# Fitting a minibinder to a basic surface on a DUF2218 protein

Lysine and arginine side chains are flexible and well solvated, and a binder that covers them must replace the water it displaces with suitable partners. This site, on a DUF2218 domain-containing protein from Burkholderiales, is crowded with them, interspersed with histidine and hydrophobic residues. We began with a helical minibinder of 83 residues.

Target sequence: MTHHASTRIPTADASKYILKLCRHFAHKVPAAFTAQDGQVRFLQGQCVMKADAESLGVYLRAESLEGIQAMQFIIDDHLKRFVRFETLAYGWDATVPPHIQPELAALTTPESTS

Starting binder: MSREELREEFRRLVRELRYMYRDEMRDIRRLLRQIRRAIGSSPEELREKIRELRDALEDFGELLRYMVRRFREFGRKAREALQ

Backbone model:
Amino acid sequence: MTHHASTRIPTADASKYILKLCRHFAHKVPAAFTAQDGQVRFLQGQCVMKADAESLGVYLRAESLEGIQAMQFIIDDHLKRFVRFETLAYGWDATVPPHIQPELAALTTPESTS
Amino acid sequence: MSREELREEFRRLVRELRYMYRDEMRDIRRLLRQIRRAIGSSPEELREKIRELRDALEDFGELLRYMVRRFREFGRKAREALQ
Repeated sequence: MTHHASTRIPTADASKYILKLCRHFAHKVPAAFTAQDGQVRFLQGQCVMKADAESLGVYLRAESLEGIQAMQFIIDDHLKRFVRFETLAYGWDATVPPHIQPELAALTTPESTS
Repeated sequence: MSREELREEFRRLVRELRYMYRDEMRDIRRLLRQIRRAIGSSPEELREKIRELRDALEDFGELLRYMVRRFREFGRKAREALQ
């Protein structure tokens, strides 16, 4: 059964955090990213990140509730590490915007070579 | 891929990595200032800021490893394009 979660974190530094999170995860799991977009394939599921001038969006997909909870913990824990000079206020929703769902679903397939 | 396209890709890569480097150095400098101020306040605050500095230095080390990876990837692409 597919589960989703998302958050939209108000911050002027979303690109800074995408880069910190994704380059860290790239040592351990497949990740592709720019300062505006991140795609991470965790063991527990799939993660998409989006940055704009006002916020950081984090969007999750997994085939179990435990997988969603594990990824939420991973994101929450690493934001605590990487966010040093502001306090972020956010919470997780159990849905993902429709325009993001296809990008998440695409990460469930094996990574192809270019 | 032409030599000109390869040069453009290299410039973009350097710009991205430089942004990350400058951002990490800004964080480190700010933490050093906060530690300097914390010496005059509480031992608990000082310990916390030193922990934060250690974490920032570890992030810098991870950035250096990431930079090496990105330049290796670029080198492979360049060799293929220039054959």

Every structure, and every gain, loss or tie in binding, was computed rather than measured.

## Candidate 1: Y66V

The modeled complex suggested that Y66V greatly loosened binding relative to the starting design. The binder's Tyr66, on helix 2, had lain against target Arg23 and Phe33; with valine, no reliable pose emerged. A short, branched side chain probably could not replace the ring's broad surface.

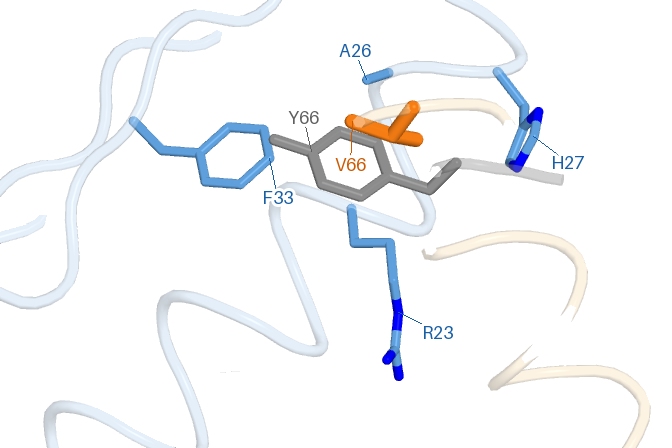
Y66V near target Arg23 and Phe33, with the old side chain gray, the new one orange and target residues blue. In every panel, a dashed line is a polar contact in that particular model; the text follows the consensus of the predictions, so the two can differ.

## Candidate 2: L31I, Q34E, A56L, E62D

Once L31I, Q34E, A56L and E62D were in the sequence, predicted affinity was far lower. Binder Leu31 had rested on target Phe85, while Gln34 and Ala56 only grazed the target. Binder Glu62 had engaged target His24, His27 and Arg81, which a shorter aspartate might struggle to reach. The variant's placement was uncertain, and no single substitution could be blamed.

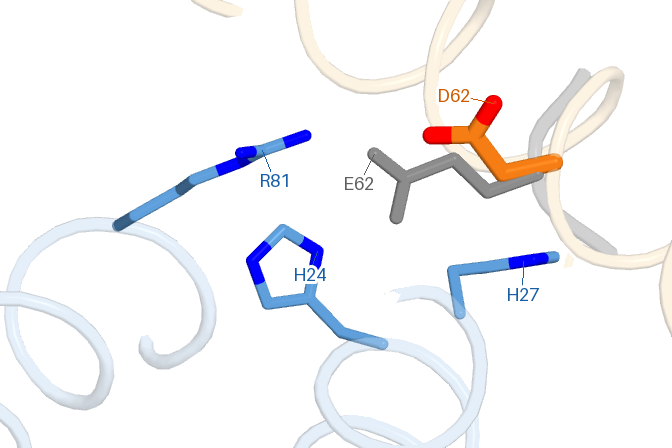
E62D, overlaid on the earlier pose, with target His24, His27 and Arg81.

## Candidate 3: E24W, R30I, D55A, D59Y

For the variant with E24W, R30I, D55A and D59Y, computed affinity declined steeply, and no convincing complex formed. Binder Glu24 had paired with target Lys20 and Arg23, and binder Asp59 with Arg81 and Arg84. Trading both carboxylates for bulky rings was a plausible cause, although the binder also gave up Arg30, which had leaned on target Phe85, and the peripheral Asp55.

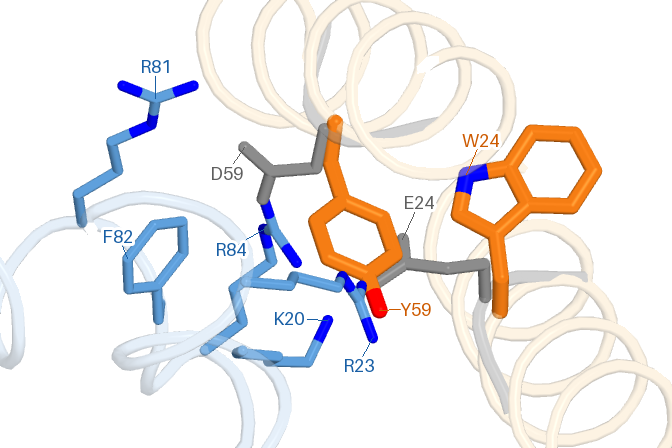
D59Y and E24W, overlaid on the earlier pose, with target Lys20, Arg23, Arg81 and Arg84.

## Candidate 4: M20F

As a result of M20F, predicted affinity decreased sharply. Binder Met20, on helix 1, had nestled against target Leu19, but the phenylalanine variant could not be docked with confidence. The space may have suited a flexible chain better than a rigid ring.

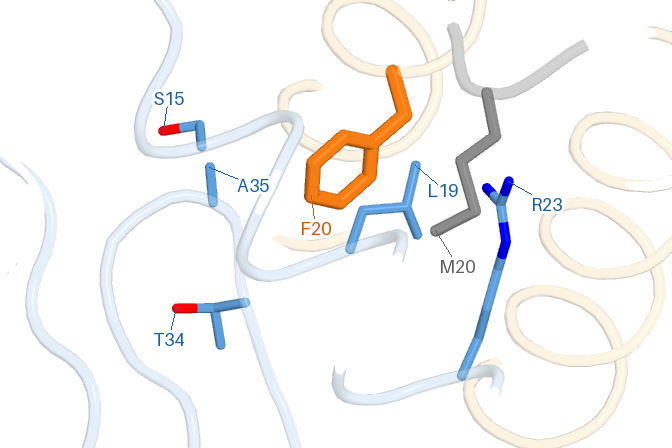
M20F near target Leu19 and Arg23.

## Candidate 5: E24L, R69D

Given E24L and R69D, the variant was expected to fall far short of the running best. Leucine could not reproduce binder Glu24's salt bridges, and aspartate could not donate binder Arg69's hydrogen bond to the backbone of target Ala26. Either loss might explain why no dependable pose remained.

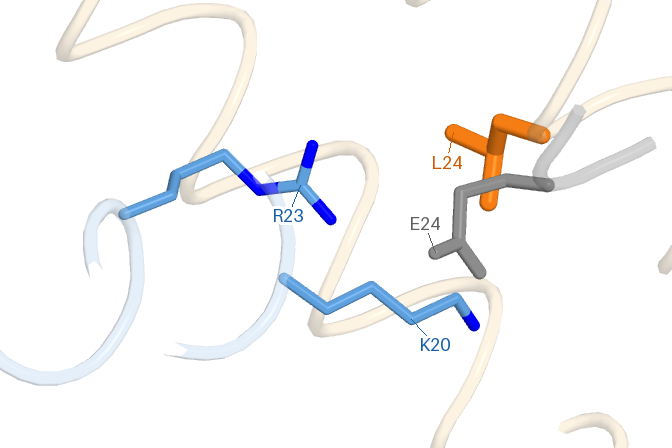
E24L with target Lys20 and Arg23.

## Candidate 6: E62Y

Our calculations indicated that E62Y strongly disfavored complex formation. Binder Glu62 had hydrogen-bonded to target His24 and paired with Arg81. Tyrosine, neutral and much larger, left the binding mode unresolved, suggesting that this polar spot needed the glutamate's charge or shape. The starting design remained the running best.

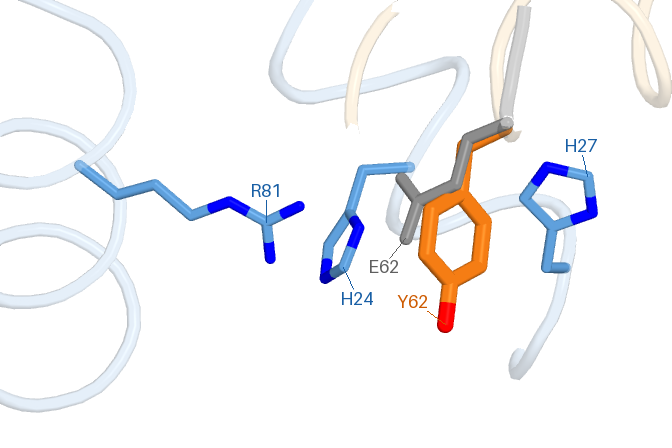
E62Y, overlaid on the earlier pose, with target His24, His27 and Arg81.

## Candidate 7: D55Q

The modeled complex suggested that D55Q tightened binding. Binder Asp55, on helix 2, had only brushed target Arg84, whereas glutamine lay against Arg81. Its extra reach apparently mattered more than a poorly engaged charge. This became the running best.

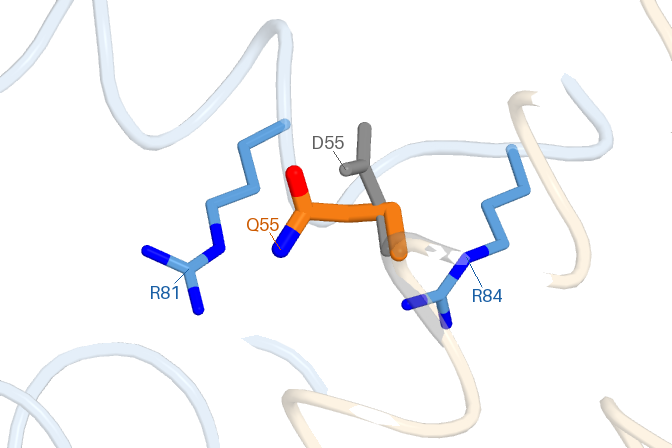
D55Q with target Arg81 and Arg84.

## Candidate 8: Y19L, M20Q, D23V, E52L

Once Y19L, M20Q, D23V and E52L were added, predicted affinity was higher. Binder Gln20 kept methionine's contact with target Leu19 and added a hydrogen bond to Arg23. Binder Leu52 settled against target Arg84, which glutamate had scarcely reached, and binder Asp59 gained a salt bridge to Lys20.

There were costs too: binder Val23 still touched target Lys16 but lacked aspartate's salt bridge, and position 19 withdrew from target Leu19. The credit belonged to the group, which was carried forward.

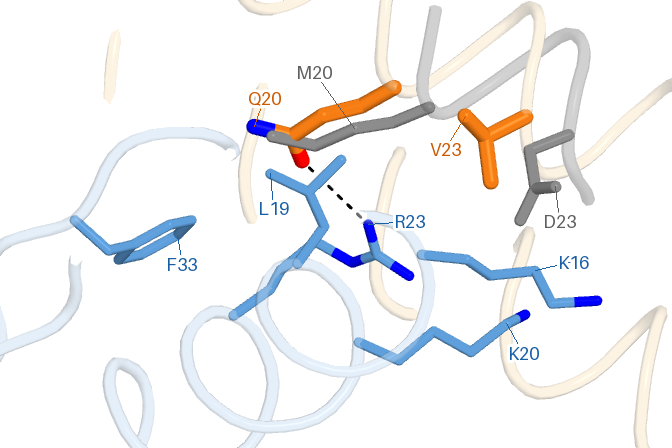
M20Q and D23V with target Lys16, Leu19 and Arg23.

## Candidate 9: D27E, R65H

For the D27E and R65H variant, computed affinity held roughly steady. Binder Glu27 preserved aspartate's salt bridges to target Lys16 and Lys20 and also reached Arg84, while binder His65 lost arginine's marginal contact with target His27. Either acid seemed to serve at position 27. Neither substitution was kept.

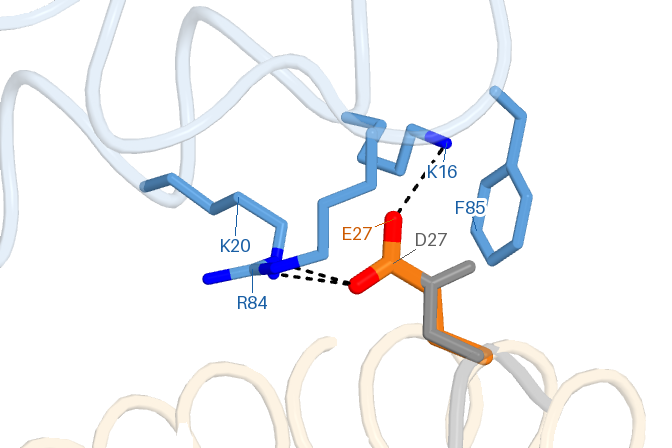
D27E with target Lys16, Lys20, Arg84 and Phe85.

## Candidate 10: E16F, V68P

As a result of E16F and V68P, predicted affinity increased. Binder Glu16, on helix 1, had made no lasting contact, but phenylalanine covered target Leu19, Phe33 and Thr34. Burying this largely nonpolar patch was the likelier benefit, though it was not isolated. Position 68 stayed clear of the target, and proline ordinarily strains a helix. Both substitutions entered the running best.

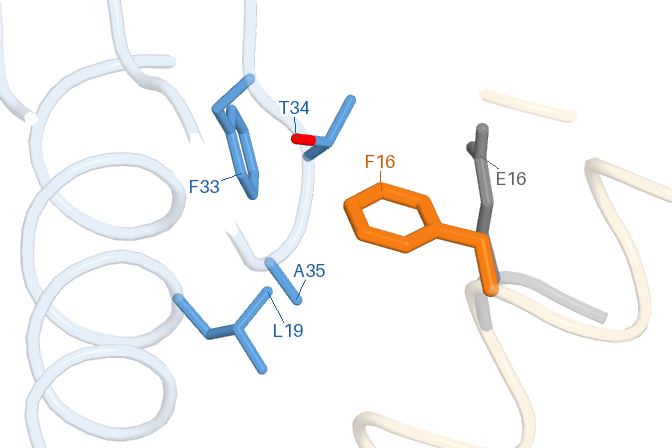
E16F with target Leu19, Phe33 and Thr34.

## Candidate 11: D59N

Given D59N, the variant was expected to bind less well than the running best, and it was set aside. Binder Asp59 had formed salt bridges with target Lys20, Arg81 and Arg84. Asparagine still met Phe82 and hydrogen-bonded to Arg84, but the ion pairs vanished, as did that between binder Glu62 and Arg81. With shape nearly unchanged, charge was the probable difference.

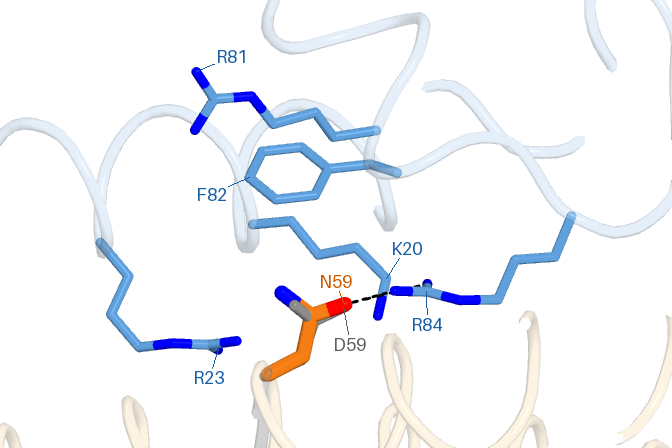
D59N among target Lys20, Arg81, Phe82 and Arg84.

## Candidate 12: F16I, L19V, Q20D, Q34W

Our calculations indicated that F16I, L19V, Q20D and Q34W together strongly disfavored binding. Binder Ile16 lost the ring's contact with target Leu19, and binder Arg26 came close to the like-charged target Lys16. Yet binder Val19 touched target Leu19, Asp20 paired with target Arg23, and Trp34 met target Phe85. The contacts did not explain so large a drop, and the set was discarded.

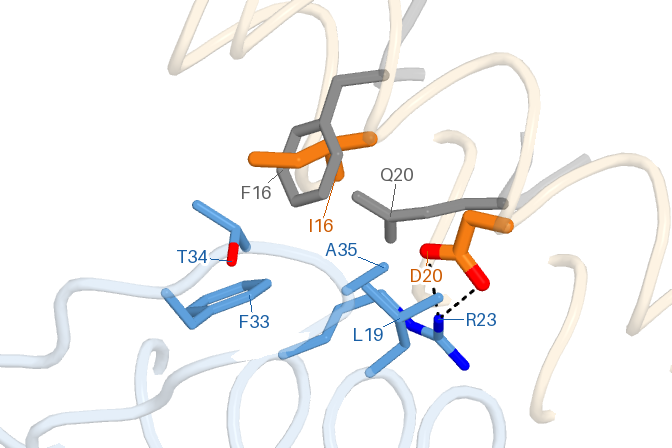
F16I and Q20D with target Leu19, Arg23, Phe33 and Thr34.

## Candidate 13: F16L, Q20M, R22E, R70M

The modeled complex suggested that F16L, Q20M, R22E and R70M loosened binding, so none was retained. Binder Leu16, like isoleucine, reached target Phe33 and Thr34 but missed Leu19. Binder Met20 packed more widely than glutamine but gave up the hydrogen bond to target Arg23. Either change could have contributed; positions 22 and 70 stayed off the interface.

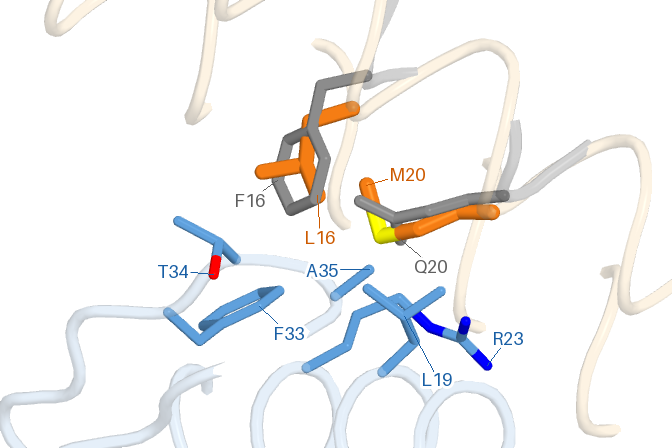
F16L and Q20M with target Leu19, Arg23, Phe33 and Thr34.

## Candidate 14: D59Y

Once D59Y was in the sequence, predicted affinity was far lower. Tyrosine kept the contact with target Phe82 but none of aspartate's salt bridges, and binder Gln55 lost a backbone hydrogen bond to target Arg84. The penalty exceeded asparagine's, perhaps because bulk compounded the missing charge. Asp59 stayed.

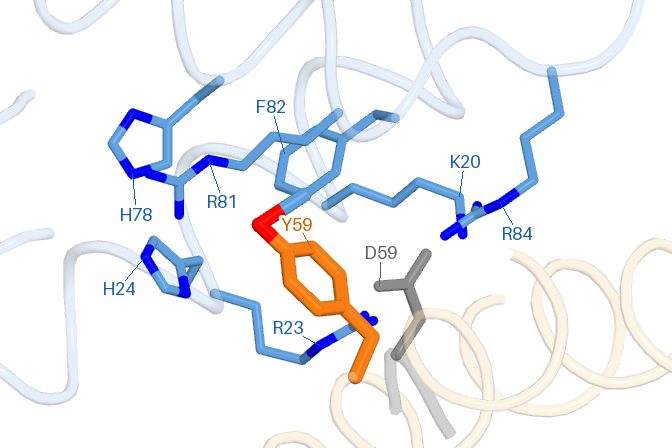
D59Y among target Lys20, Arg81, Phe82 and Arg84.

## Candidate 15: Q20F

For the Q20F variant, computed affinity declined severely. Binder Gln20 had fitted against target Leu19 and Arg23, and phenylalanine again gave no trustworthy pose. Seeing this in a second background strengthened the inference that a ring did not fit here. Glutamine was retained.

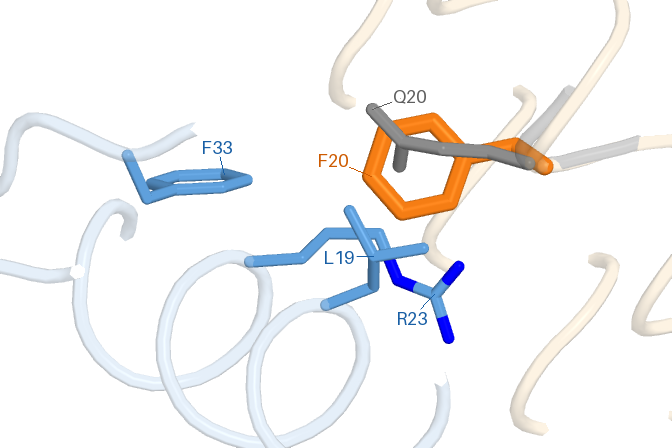
Q20F with target Leu19, Arg23 and Phe33.

## Candidate 16: L19W

As a result of L19W, predicted affinity hardly moved. Binder Leu19 had only skimmed target Ala35, while tryptophan spread over target Ser15, Leu19, Phe33 and Ala35. However, binder Phe16 lost target Leu19 and Thr34, so the rings seemed to compete for one patch. The running best kept leucine.

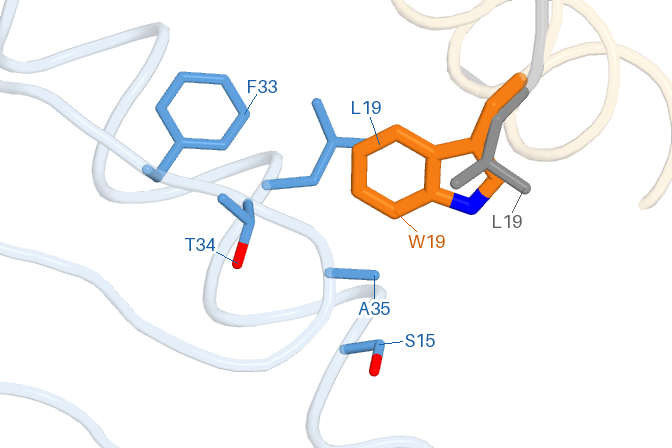
L19W with target Ser15, Leu19, Phe33 and Ala35.

## Candidate 17: L31A

Given L31A, the variant was expected to roughly equal the running best, which it did not replace. Alanine nearly abandoned binder Leu31's contact with target Phe85, while binder Asp27 and Gln55 gained contacts with Arg84. The leucine's packing was apparently minor or readily compensated.

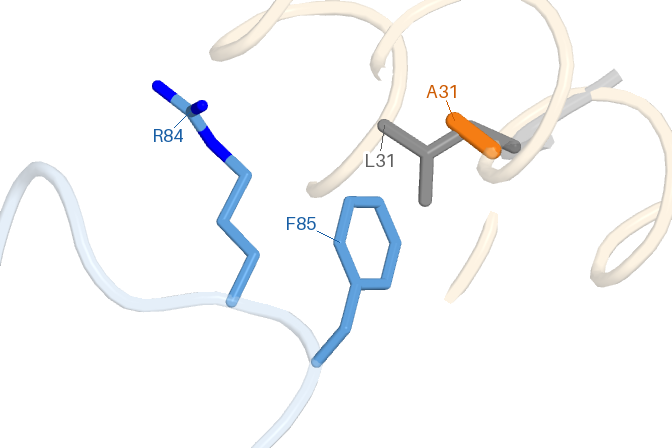
L31A with target Arg84 and Phe85.

## Candidate 18: L52D

Our calculations indicated that L52D was about neutral toward complex formation. Aspartate largely lost binder Leu52's contact with target Arg84 and formed no salt bridge, while binder Gln55 moved against Arg81 and Arg84. This suggested that leucine here was not essential to the earlier group's gain. The running best was unchanged.

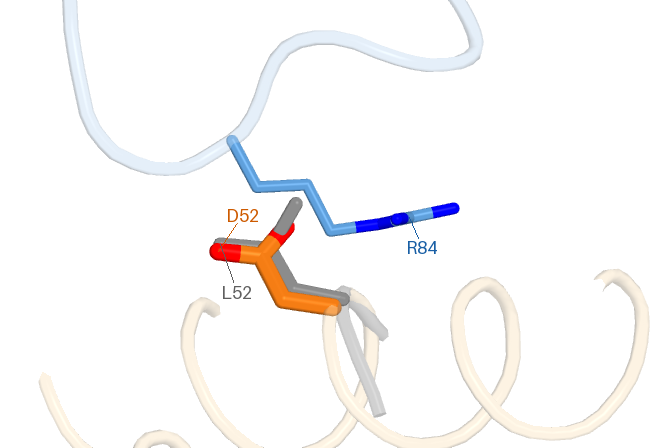
L52D with target Arg84.

## Candidate 19: D59S, E62Y

The modeled complex suggested that D59S and E62Y greatly loosened binding, and they were not adopted. Binder Ser59 offered hydrogen bonds to target Lys20 and Arg23 in place of aspartate's salt bridges. Binder Tyr62 touched target His24 but lost glutamate's hydrogen bond to it and the pairing with Arg81. Neutral contacts again appeared poor replacements for these carboxylates.

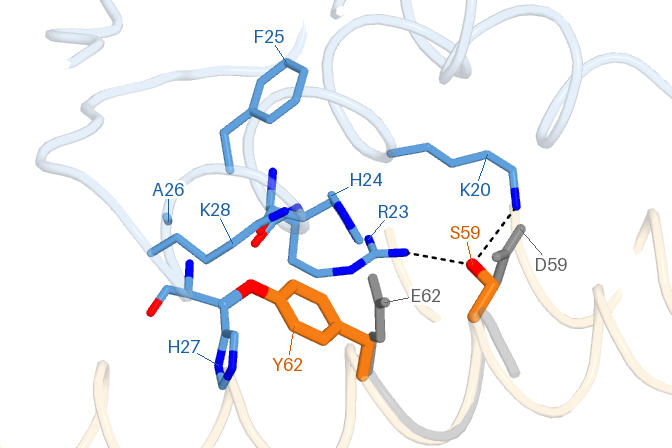
D59S and E62Y with target Lys20, Arg23 and His24.

## What this target wants

The best design overall was candidate 10, carrying E16F, Y19L, M20Q, D23V, E52L, D55Q and V68P. It had a confidently modeled interface and was predicted to bind far better than the start.

Final binder: MSREELREEFRRLVRFLRLQYRVEMRDIRRLLRQIRRAIGSSPEELREKIRLLRQALEDFGELLRYMPRRFREFGRKAREALQ

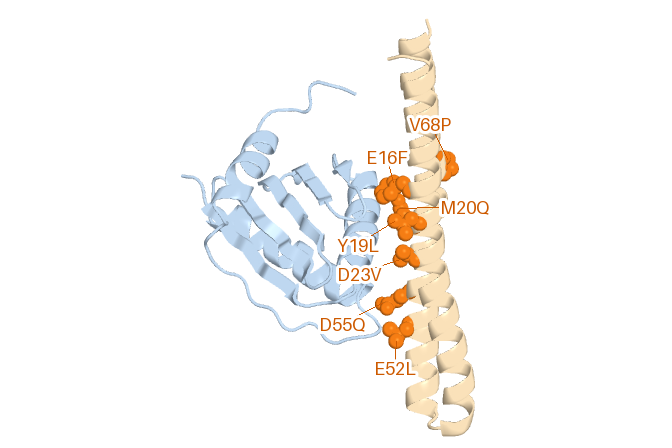
The final complex, with the target pale blue, the binder pale orange and side chains that differ from the start as orange spheres.

The predictions favored carboxylates facing the target's basic residues. The clearest cases were binder Asp59, among target Lys20, Arg81 and Arg84, and binder Glu62, beside His24 and Arg81. Binder Glu24 and an acid at position 27 completed this network, though neither was changed alone.

Around those charges, the models favored binder Tyr66 against target Arg23 and Phe33, and glutamine over aspartate at position 55. Grouped substitutions also pointed to Phe16 on the target's Leu19 and Phe33 patch, and to a slender side chain such as glutamine at position 20. Binder positions 19, 31 and 52 tolerated the replacements tested singly.

The calculations argued against neutral residues at 59, tyrosine at 62, phenylalanine at 20 and shrinking Tyr66 to valine. Extra packing seemed most useful where it covered unclaimed surface and left the central salt bridges intact.